# Side-chain swaps in a minibinder against a TetR family regulator

The starting design is a 64-residue minibinder that lays two helices against a putative TetR family transcriptional regulator from Novosphingobium sp. KN65.2.

Target sequence: MTSRRFHHGNLRAALIDLATMDLVAGSAETLSLRDLSARLGVSRAAPYRHFPTKEDLLRAVAEAGLRRITEEYLAAESMEARPAERLRIACRAYLALAADNPGLFNLLFFTHAYADGQRKDGGSPGSAFSIFERLVAANLDARDEIEVRPKALAAWSLLHGFAVLRMQGRISTFASEEQVMETVVNIACMPL

Starting binder: SWFEKKMRELIRDLKNPGKVSRETRRYFRFLYKFFRRKFGKPGNKNYRLFKRVDRAYRKFKRAE

In silico complex, binder last:
Amino acid sequence: MTSRRFHHGNLRAALIDLATMDLVAGSAETLSLRDLSARLGVSRAAPYRHFPTKEDLLRAVAEAGLRRITEEYLAAESMEARPAERLRIACRAYLALAADNPGLFNLLFFTHAYADGQRKDGGSPGSAFSIFERLVAANLDARDEIEVRPKALAAWSLLHGFAVLRMQGRISTFASEEQVMETVVNIACMPL
Amino acid sequence: SWFEKKMRELIRDLKNPGKVSRETRRYFRFLYKFFRRKFGKPGNKNYRLFKRVDRAYRKFKRAE
């Protein structure tokens, strides 16, 4: 259900959407509030009521991206499926985000200002990592929190490393990206 | 996916627009152009969904 309304109060959401779309094709460095204003036909001052700086807009875009992956993980968790299948769907959702949105992925994980925010809040109960950790736990016999967390971090590290290498075009040099992805997901989902 | 969700939202908004500001019309146009560029070729997995966006957008434009 969209919350976007066709009245003046939706400028904030429109700016986030357009910035998100710009990141599909470009990078955070080329994003311009002035250009977004021109494209929407609003005054040059209007976006600054919502986002005093470009960095504030990028932070909101990053936050929206984290909510998207969080929602995918929650949906996977609530599926009527075996724990391994739920975890597999979550792993694929992570890799799909990276494949479909490389600029957003870079913003979330490599842009210093937003990576710091993620590092500080990634352990929160509602965070994407915490939900991913529960998905990993449901796929294991282990009941020790320490045991679950190292396995969840290992799975994330594997997915993340593959995502980065794929974005750089380094996987296709050696093998089919699809076959490697399947192997990566299989390993990430092992109940070890 | 996010794109599929956004296309479905756009279809709903275009079918029930009410009175829309000039800024909202420009927003719809930009989304339409973005989705046409990304999914507007036959053979794309989202081509059928984009054709629904296209029909809704053309009806919206004719009603203006």

On the binder's first helix, W2 and F3 cover a patch around target T20, M21 and V24, while K5 and K6 form salt bridges with target E71 and D17, respectively. On the second, Y27 hydrogen-bonds to target D17, R26 and F30 lie along target residues 38 to 41, and L31, F34 and F35 gather around target M21. All structures and binding effects here are computed and await experimental testing.

Each candidate is made from, and compared with, the best design so far, called the incumbent.

## K6->A and R26->F

Is K6->A with R26->F a predicted upgrade over the starting design?

Result: No, it is a large downgrade. The swaps remove K6's salt bridge to target D17 and the arginine that hydrogen-bonds to the backbone of target A38. The candidate cannot be placed reliably on the target, and neither swap can be blamed alone.

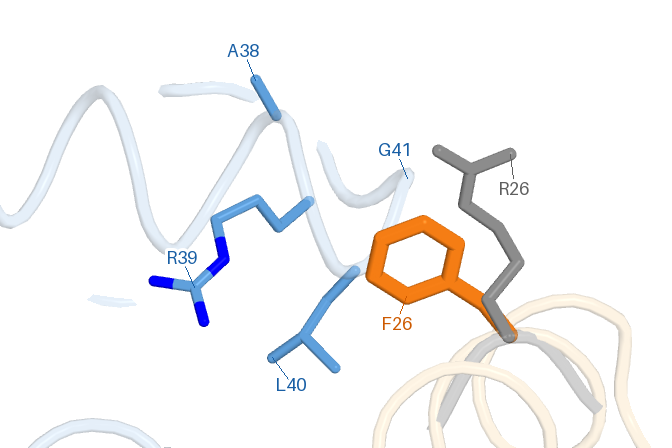
R26->F near target A38, R39, L40 and G41, with the candidate overlaid on the earlier pose, the old side chain gray, the new one orange and target residues blue. The close-ups each come from a single predicted structure, whose polar contacts are dashed; some don't hold up in repeat predictions, and the text doesn't count them.

## F28->H

If the binder carried F28->H, would its predicted binding get stronger?

Result: No, it would stay about the same. Binder F28 rests against target F6, whereas histidine finds no lasting partner, so this aromatic contact appears dispensable. The starting design remains the incumbent.

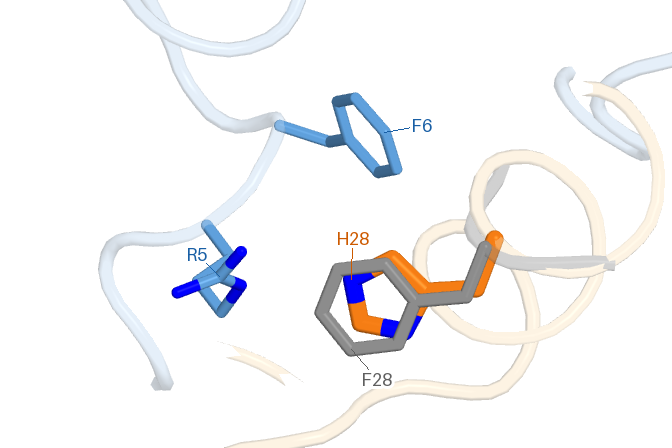
F28->H beside target R5 and F6.

## R26->N

Which label fits the predicted effect of R26->N: beneficial, detrimental or neutral?

Result: Beneficial, and N26 is carried forward. Arginine hydrogen-bonds to the backbone of target A38 and touches target L40 and G41. Asparagine instead hydrogen-bonds to the backbone of target L40 and nestles against that residue. A short amide may suit this helix end because it sacrifices less flexibility and brings no positive charge near target R39.

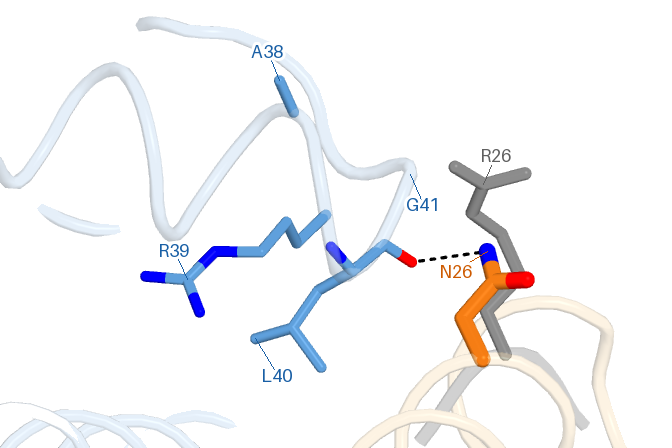
R26->N beside target A38, R39, L40 and G41.

## F3->H and D13->Q

Does the candidate with F3->H and D13->Q enhance predicted binding?

Result: No, it reduces it, and both swaps are dropped. In the incumbent's first helix, F3 lies against target V24 and D100, while D13 has no stable contact. The candidate's placement is uncertain. A more polar ring beside valine is a plausible cost, but the swaps are not tested separately.

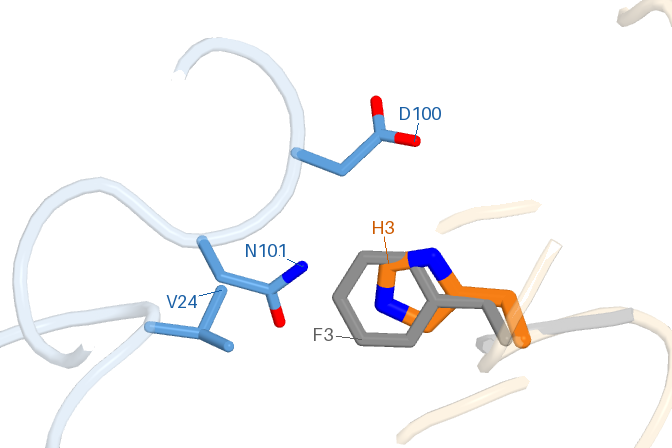
F3->H near target V24, D100 and N101.

## W2->Y

Does W2->Y weaken predicted binding?

Result: No, binding looks unaffected. Tryptophan touches target T20, M21 and R68, and the smaller tyrosine gives up only M21. That seems sufficient in this pose, but without a gain the incumbent keeps W2.

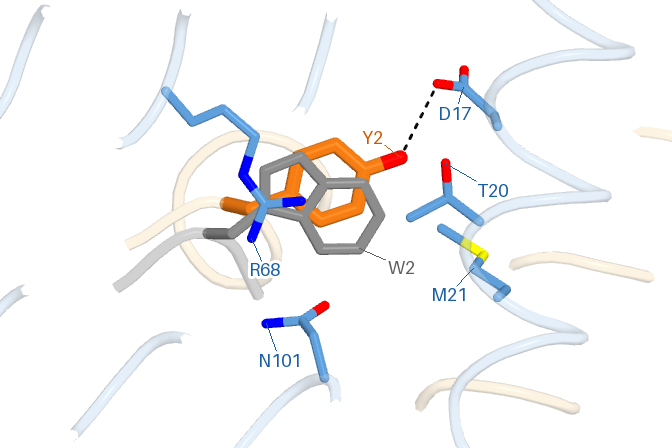
W2->Y among target D17, T20, M21, R68 and N101.

## F30->A

Is F30->A an upgrade over the incumbent for predicted binding?

Result: Yes, it is an upgrade, and A30 is adopted. Phenylalanine reaches from the second helix to target L18, M21 and R39, while alanine retains only L18. Binder R22 also gains a hydrogen bond to the backbone of target G41. The bulky ring may be an awkward fit for this partly charged site, so that removing it lets the helix settle.

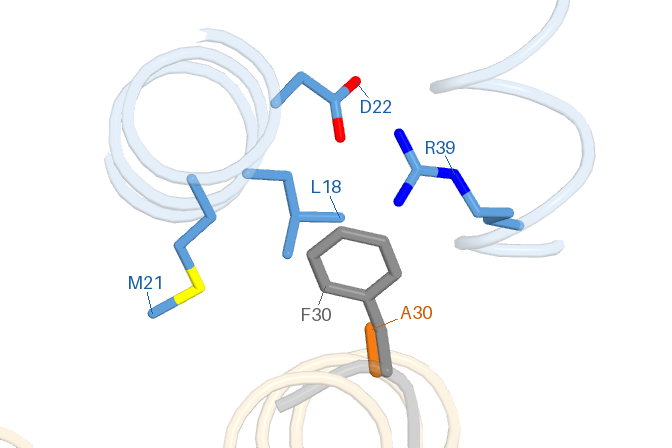
F30->A near target L18, M21, D22 and R39.

## K5->M

If the binder carried K5->M, would its modelled binding get stronger?

Result: Yes, it would, and M5 joins the incumbent. The salt bridge to target E71 disappears, and methionine makes no consistent contact. The binder repositions: its W2 reaches target D17, its Y27 leaves target F6, and its F35 leaves target M21. These contacts do not clearly explain the gain, though the salt bridge may have held a less favorable pose.

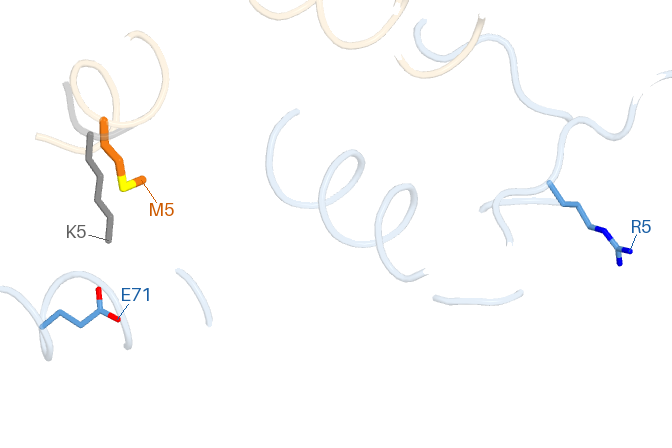
K5->M with target R5 and E71.

## F34->I

Is F34->I expected to be beneficial, detrimental or neutral?

Result: Strongly detrimental, so F34 stays. Its ring spans target M21 and V24, whereas isoleucine reaches only M21. The pose moves, bringing binder L31 to target L18 but separating W2 from target D17 and F3 from target D100. Hydrophobicity alone seems insufficient here, and the ring's reach and flat shape probably matter.

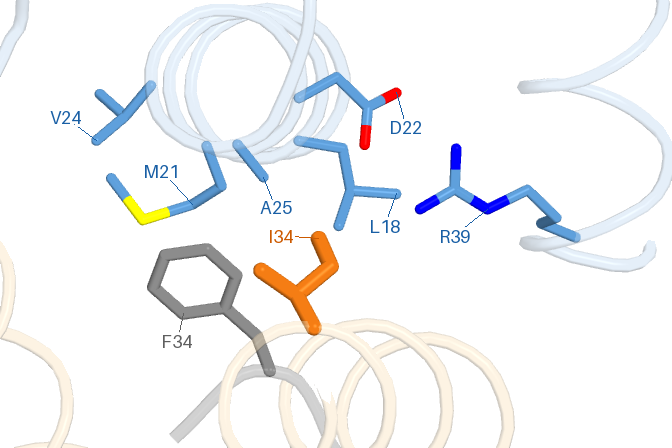
F34->I near target L18, M21, D22, V24, A25 and R39.

## W2->Y with M5 and A30 in place

Does W2->Y enhance predicted binding in this incumbent?

Result: No, it reduces it, and W2 is retained. Tyrosine keeps target T20, M21 and R68 but trades D17 for V24. As the binder shifts, F3 moves from target D100 to M21 and A25, and binder F35 regains target M21. Binder F34 loses target V24, and R22 loses its hydrogen bond to target G41. A previously neutral swap now carries a cost, perhaps because the intervening swaps change how the helices sit.

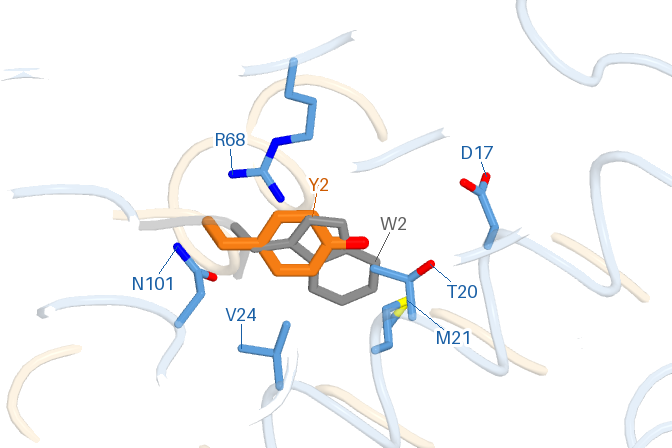
W2->Y near target D17, T20, M21, V24 and R68, with the old binder overlaid on the new pose.

## E23->L and A30->E

Does E23->L with A30->E weaken predicted binding?

Result: No, it strengthens it, and both swaps are kept. Binder position 23 moves from target F6 and V42 to G9, L11 and L40, a nonpolar patch suited to leucine. Where A30 only grazes target L18 and M21, E30 lies against target L18 and forms a salt bridge with target R39. Either swap, or both, could supply the gain.

Elsewhere, binder M5 meets target R68, Y27 trades target L40 for F6, and binder R29 hydrogen-bonds to the backbone of target R39. The contacts of W2 with target D17 and R22 with target G41 are lost.

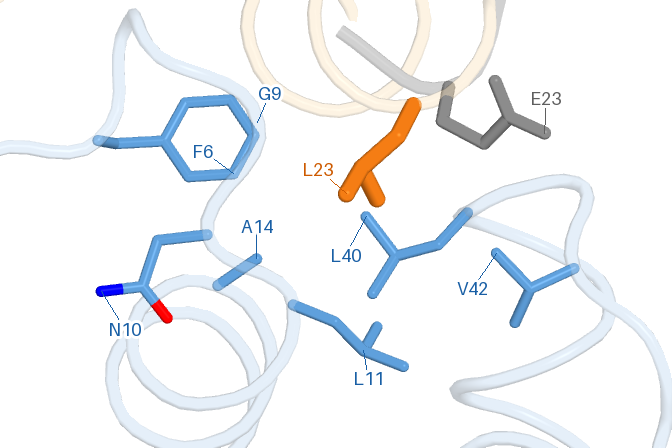
E23->L among target F6, G9, L11, L40 and V42.

## K6->I

Is K6->I a predicted upgrade over the incumbent?

Result: No, it is a downgrade, and K6 stays. Isoleucine gives up the salt bridge to target D17 and touches target M21, as binder F35 now does too. The added nonpolar contact apparently cannot repay the loss of the aspartate's charged partner.

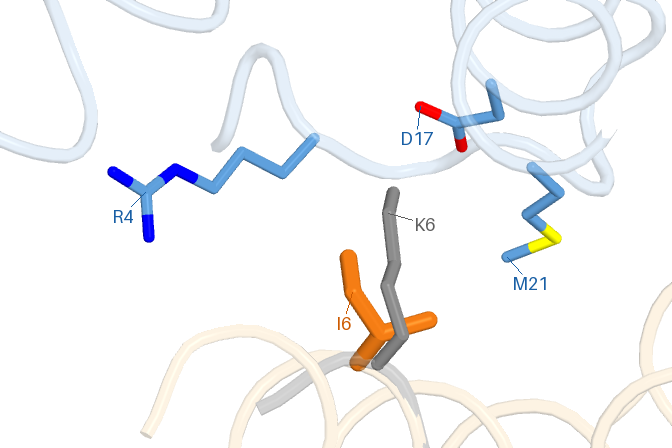
K6->I near target R4, D17 and M21.

## D13->E and N16->G

If the binder carried D13->E and N16->G, would its computed binding get stronger?

Result: No, it would stay about the same, and neither swap is kept. D13 only brushes target R5, while the longer glutamate reaches target R5, F6 and H7 and hydrogen-bonds to the histidine. Binder loop position 16 has no lasting contact in either form. Extra contacts with this target loop bring no evident net benefit.

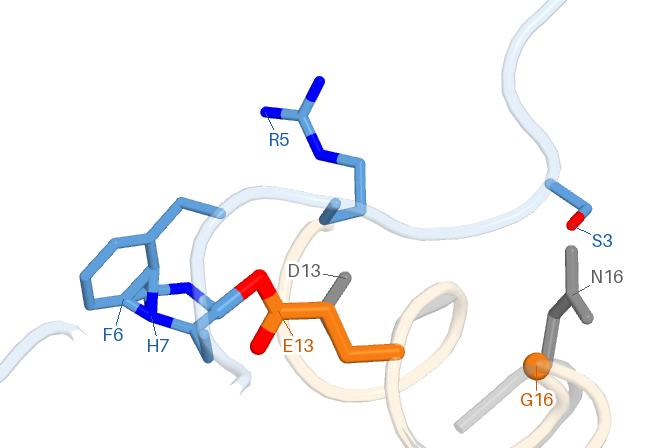
D13->E and N16->G with target S3, R5, F6 and H7.

## L23->R and L31->E

Which label fits the prediction for L23->R with L31->E: beneficial, detrimental or neutral?

Result: Detrimental by a wide margin, so both leucines stay. R23 hydrogen-bonds to the backbone of target G9 and touches target L11 and V42, but leaves L40. E31 still meets target M21, now placing a charge against it. Binder W2 loses target M21, M5 loses target R68, and Y27 trades target F6 for L40. Stripping water from charged groups at nonpolar sites is probably costly, though each swap's share is unknown.

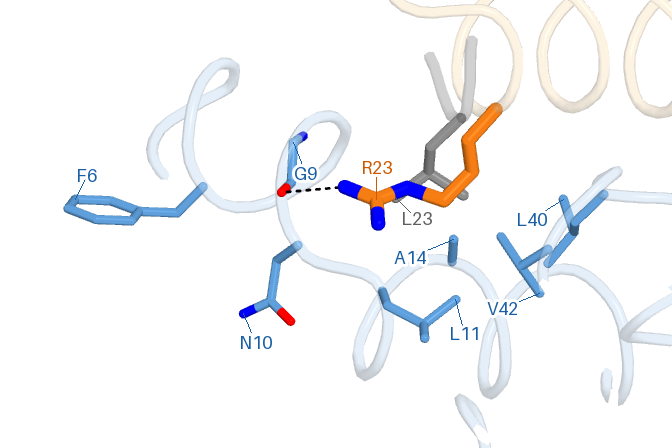
L23->R among target F6, G9, L11, L40 and V42.

## E30->Q

Does the E30->Q candidate enhance predicted binding?

Result: No, it is essentially unaltered, and E30 remains. Glutamine still lies against target L18 and R39, replacing the salt bridge with a hydrogen bond. Binder Y27 loses target F6, and R29 loses its bond to the target backbone. A neutral polar partner seems to serve target R39 about as well as an acidic one.

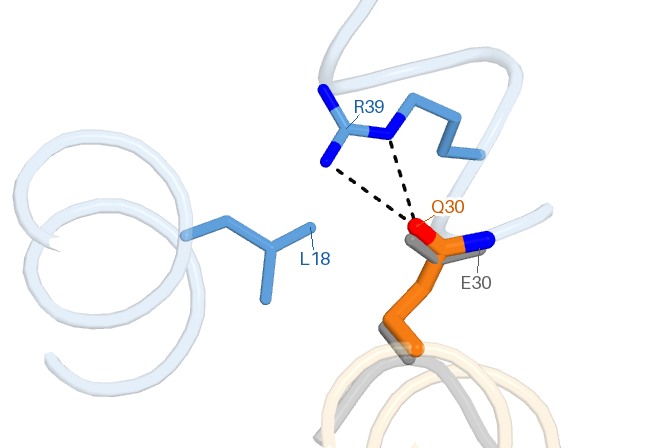
E30->Q beside target L18 and R39.

## E30->K

Does E30->K weaken predicted binding?

Result: Yes, sharply, and the swap is discarded. Lysine keeps contact with target L18 and R39 but cannot form the salt bridge. Binder R29 loses its backbone hydrogen bond, while Y27 gains target H8. Since glutamine tolerates losing both the bridge and that bond, repulsion between lysine and target R39 is the likelier cause.

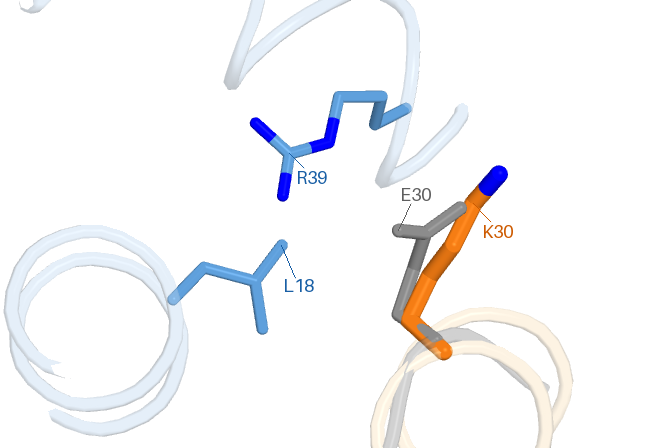
E30->K beside target L18 and R39.

## R29->Y

Is R29->Y an upgrade over the incumbent for modelled binding?

Result: No, it is a sideways move, and R29 stays. Tyrosine makes no persistent contact in place of arginine's hydrogen bond to the backbone of target R39, and binder Y27 exchanges target F6 for H8. The hydrogen bond again appears to contribute little.

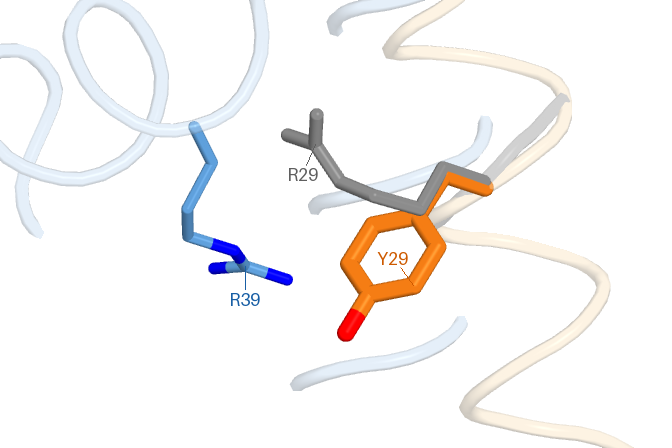
R29->Y beside target R39.

## K19->R

If the binder carried K19->R, would its predicted binding get stronger?

Result: No, it would stay about the same. Neither side chain engages the target steadily from this binder loop, and the charge is conserved, which likely explains the indifference. The incumbent keeps K19.

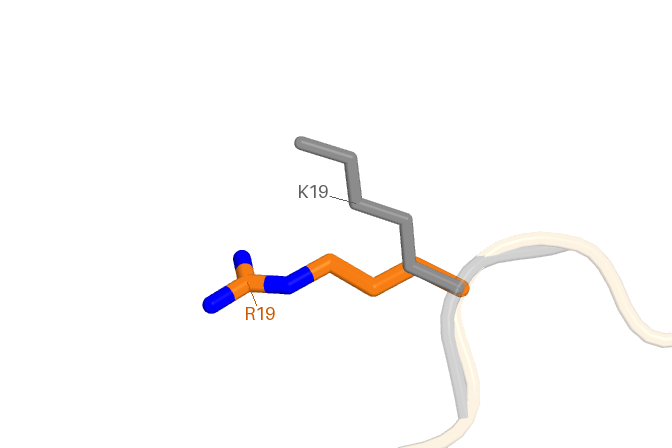
K19->R, with no target residue close enough to be drawn.

## L23->H and E30->P

Is L23->H with E30->P predicted to be beneficial, detrimental or neutral?

Result: Severely detrimental, and the incumbent stands. The candidate has no dependable pose. It replaces the leucine facing target G9, L11 and L40 and removes the salt bridge to target R39. Proline lacks a backbone NH and may also distort the second helix, but the two swaps' effects cannot be separated.

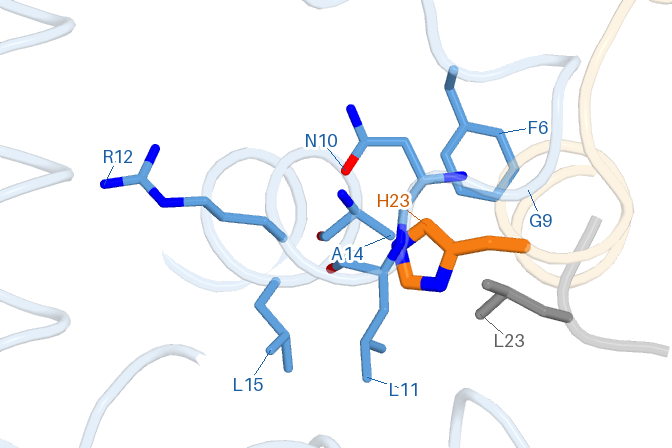
L23->H near target F6, G9, N10, L11 and A14, with the candidate overlaid on the earlier pose.

## The final design and what the target wants

The best design carries K5->M, E23->L, R26->N and F30->E, the last reached by way of alanine. It is predicted to bind far better than the start, with a confidently modelled interface.

Final binder: SWFEMKMRELIRDLKNPGKVSRLTRNYFRELYKFFRRKFGKPGNKNYRLFKRVDRAYRKFKRAE

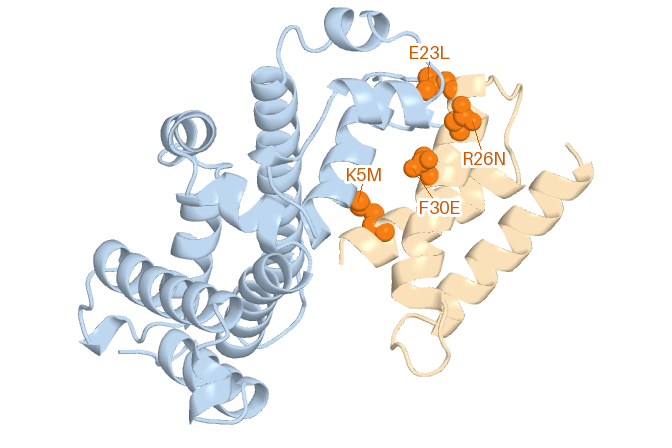
The final complex, with the target pale blue, the binder pale orange and side chains that differ from the start as orange spheres.

The predictions favor broad nonpolar cover over target T20, M21 and V24, supplied by binder W2, F3, L31 and F34. The clearest evidence supports an aromatic ring at 34 and, depending on context, tryptophan at 2. Beside this patch, target D17 takes a salt bridge from binder K6, which outperforms isoleucine, and a hydrogen bond from binder Y27, which is never swapped.

Along the binder's second helix, they favor a short amide at 26 for the backbone of target L40, and glutamate or glutamine at 30 facing target R39. Leucine at 23 fits against target L11 and L40, although its support comes only from paired swaps. On the first helix, methionine is preferred to lysine at 5 despite the lost salt bridge.

The predictions argue against lysine or phenylalanine at binder position 30 and isoleucine at 6 or 34. With less certainty, they also disfavor charges at 23 and 31, histidine at 3 or 23, and proline within the second helix.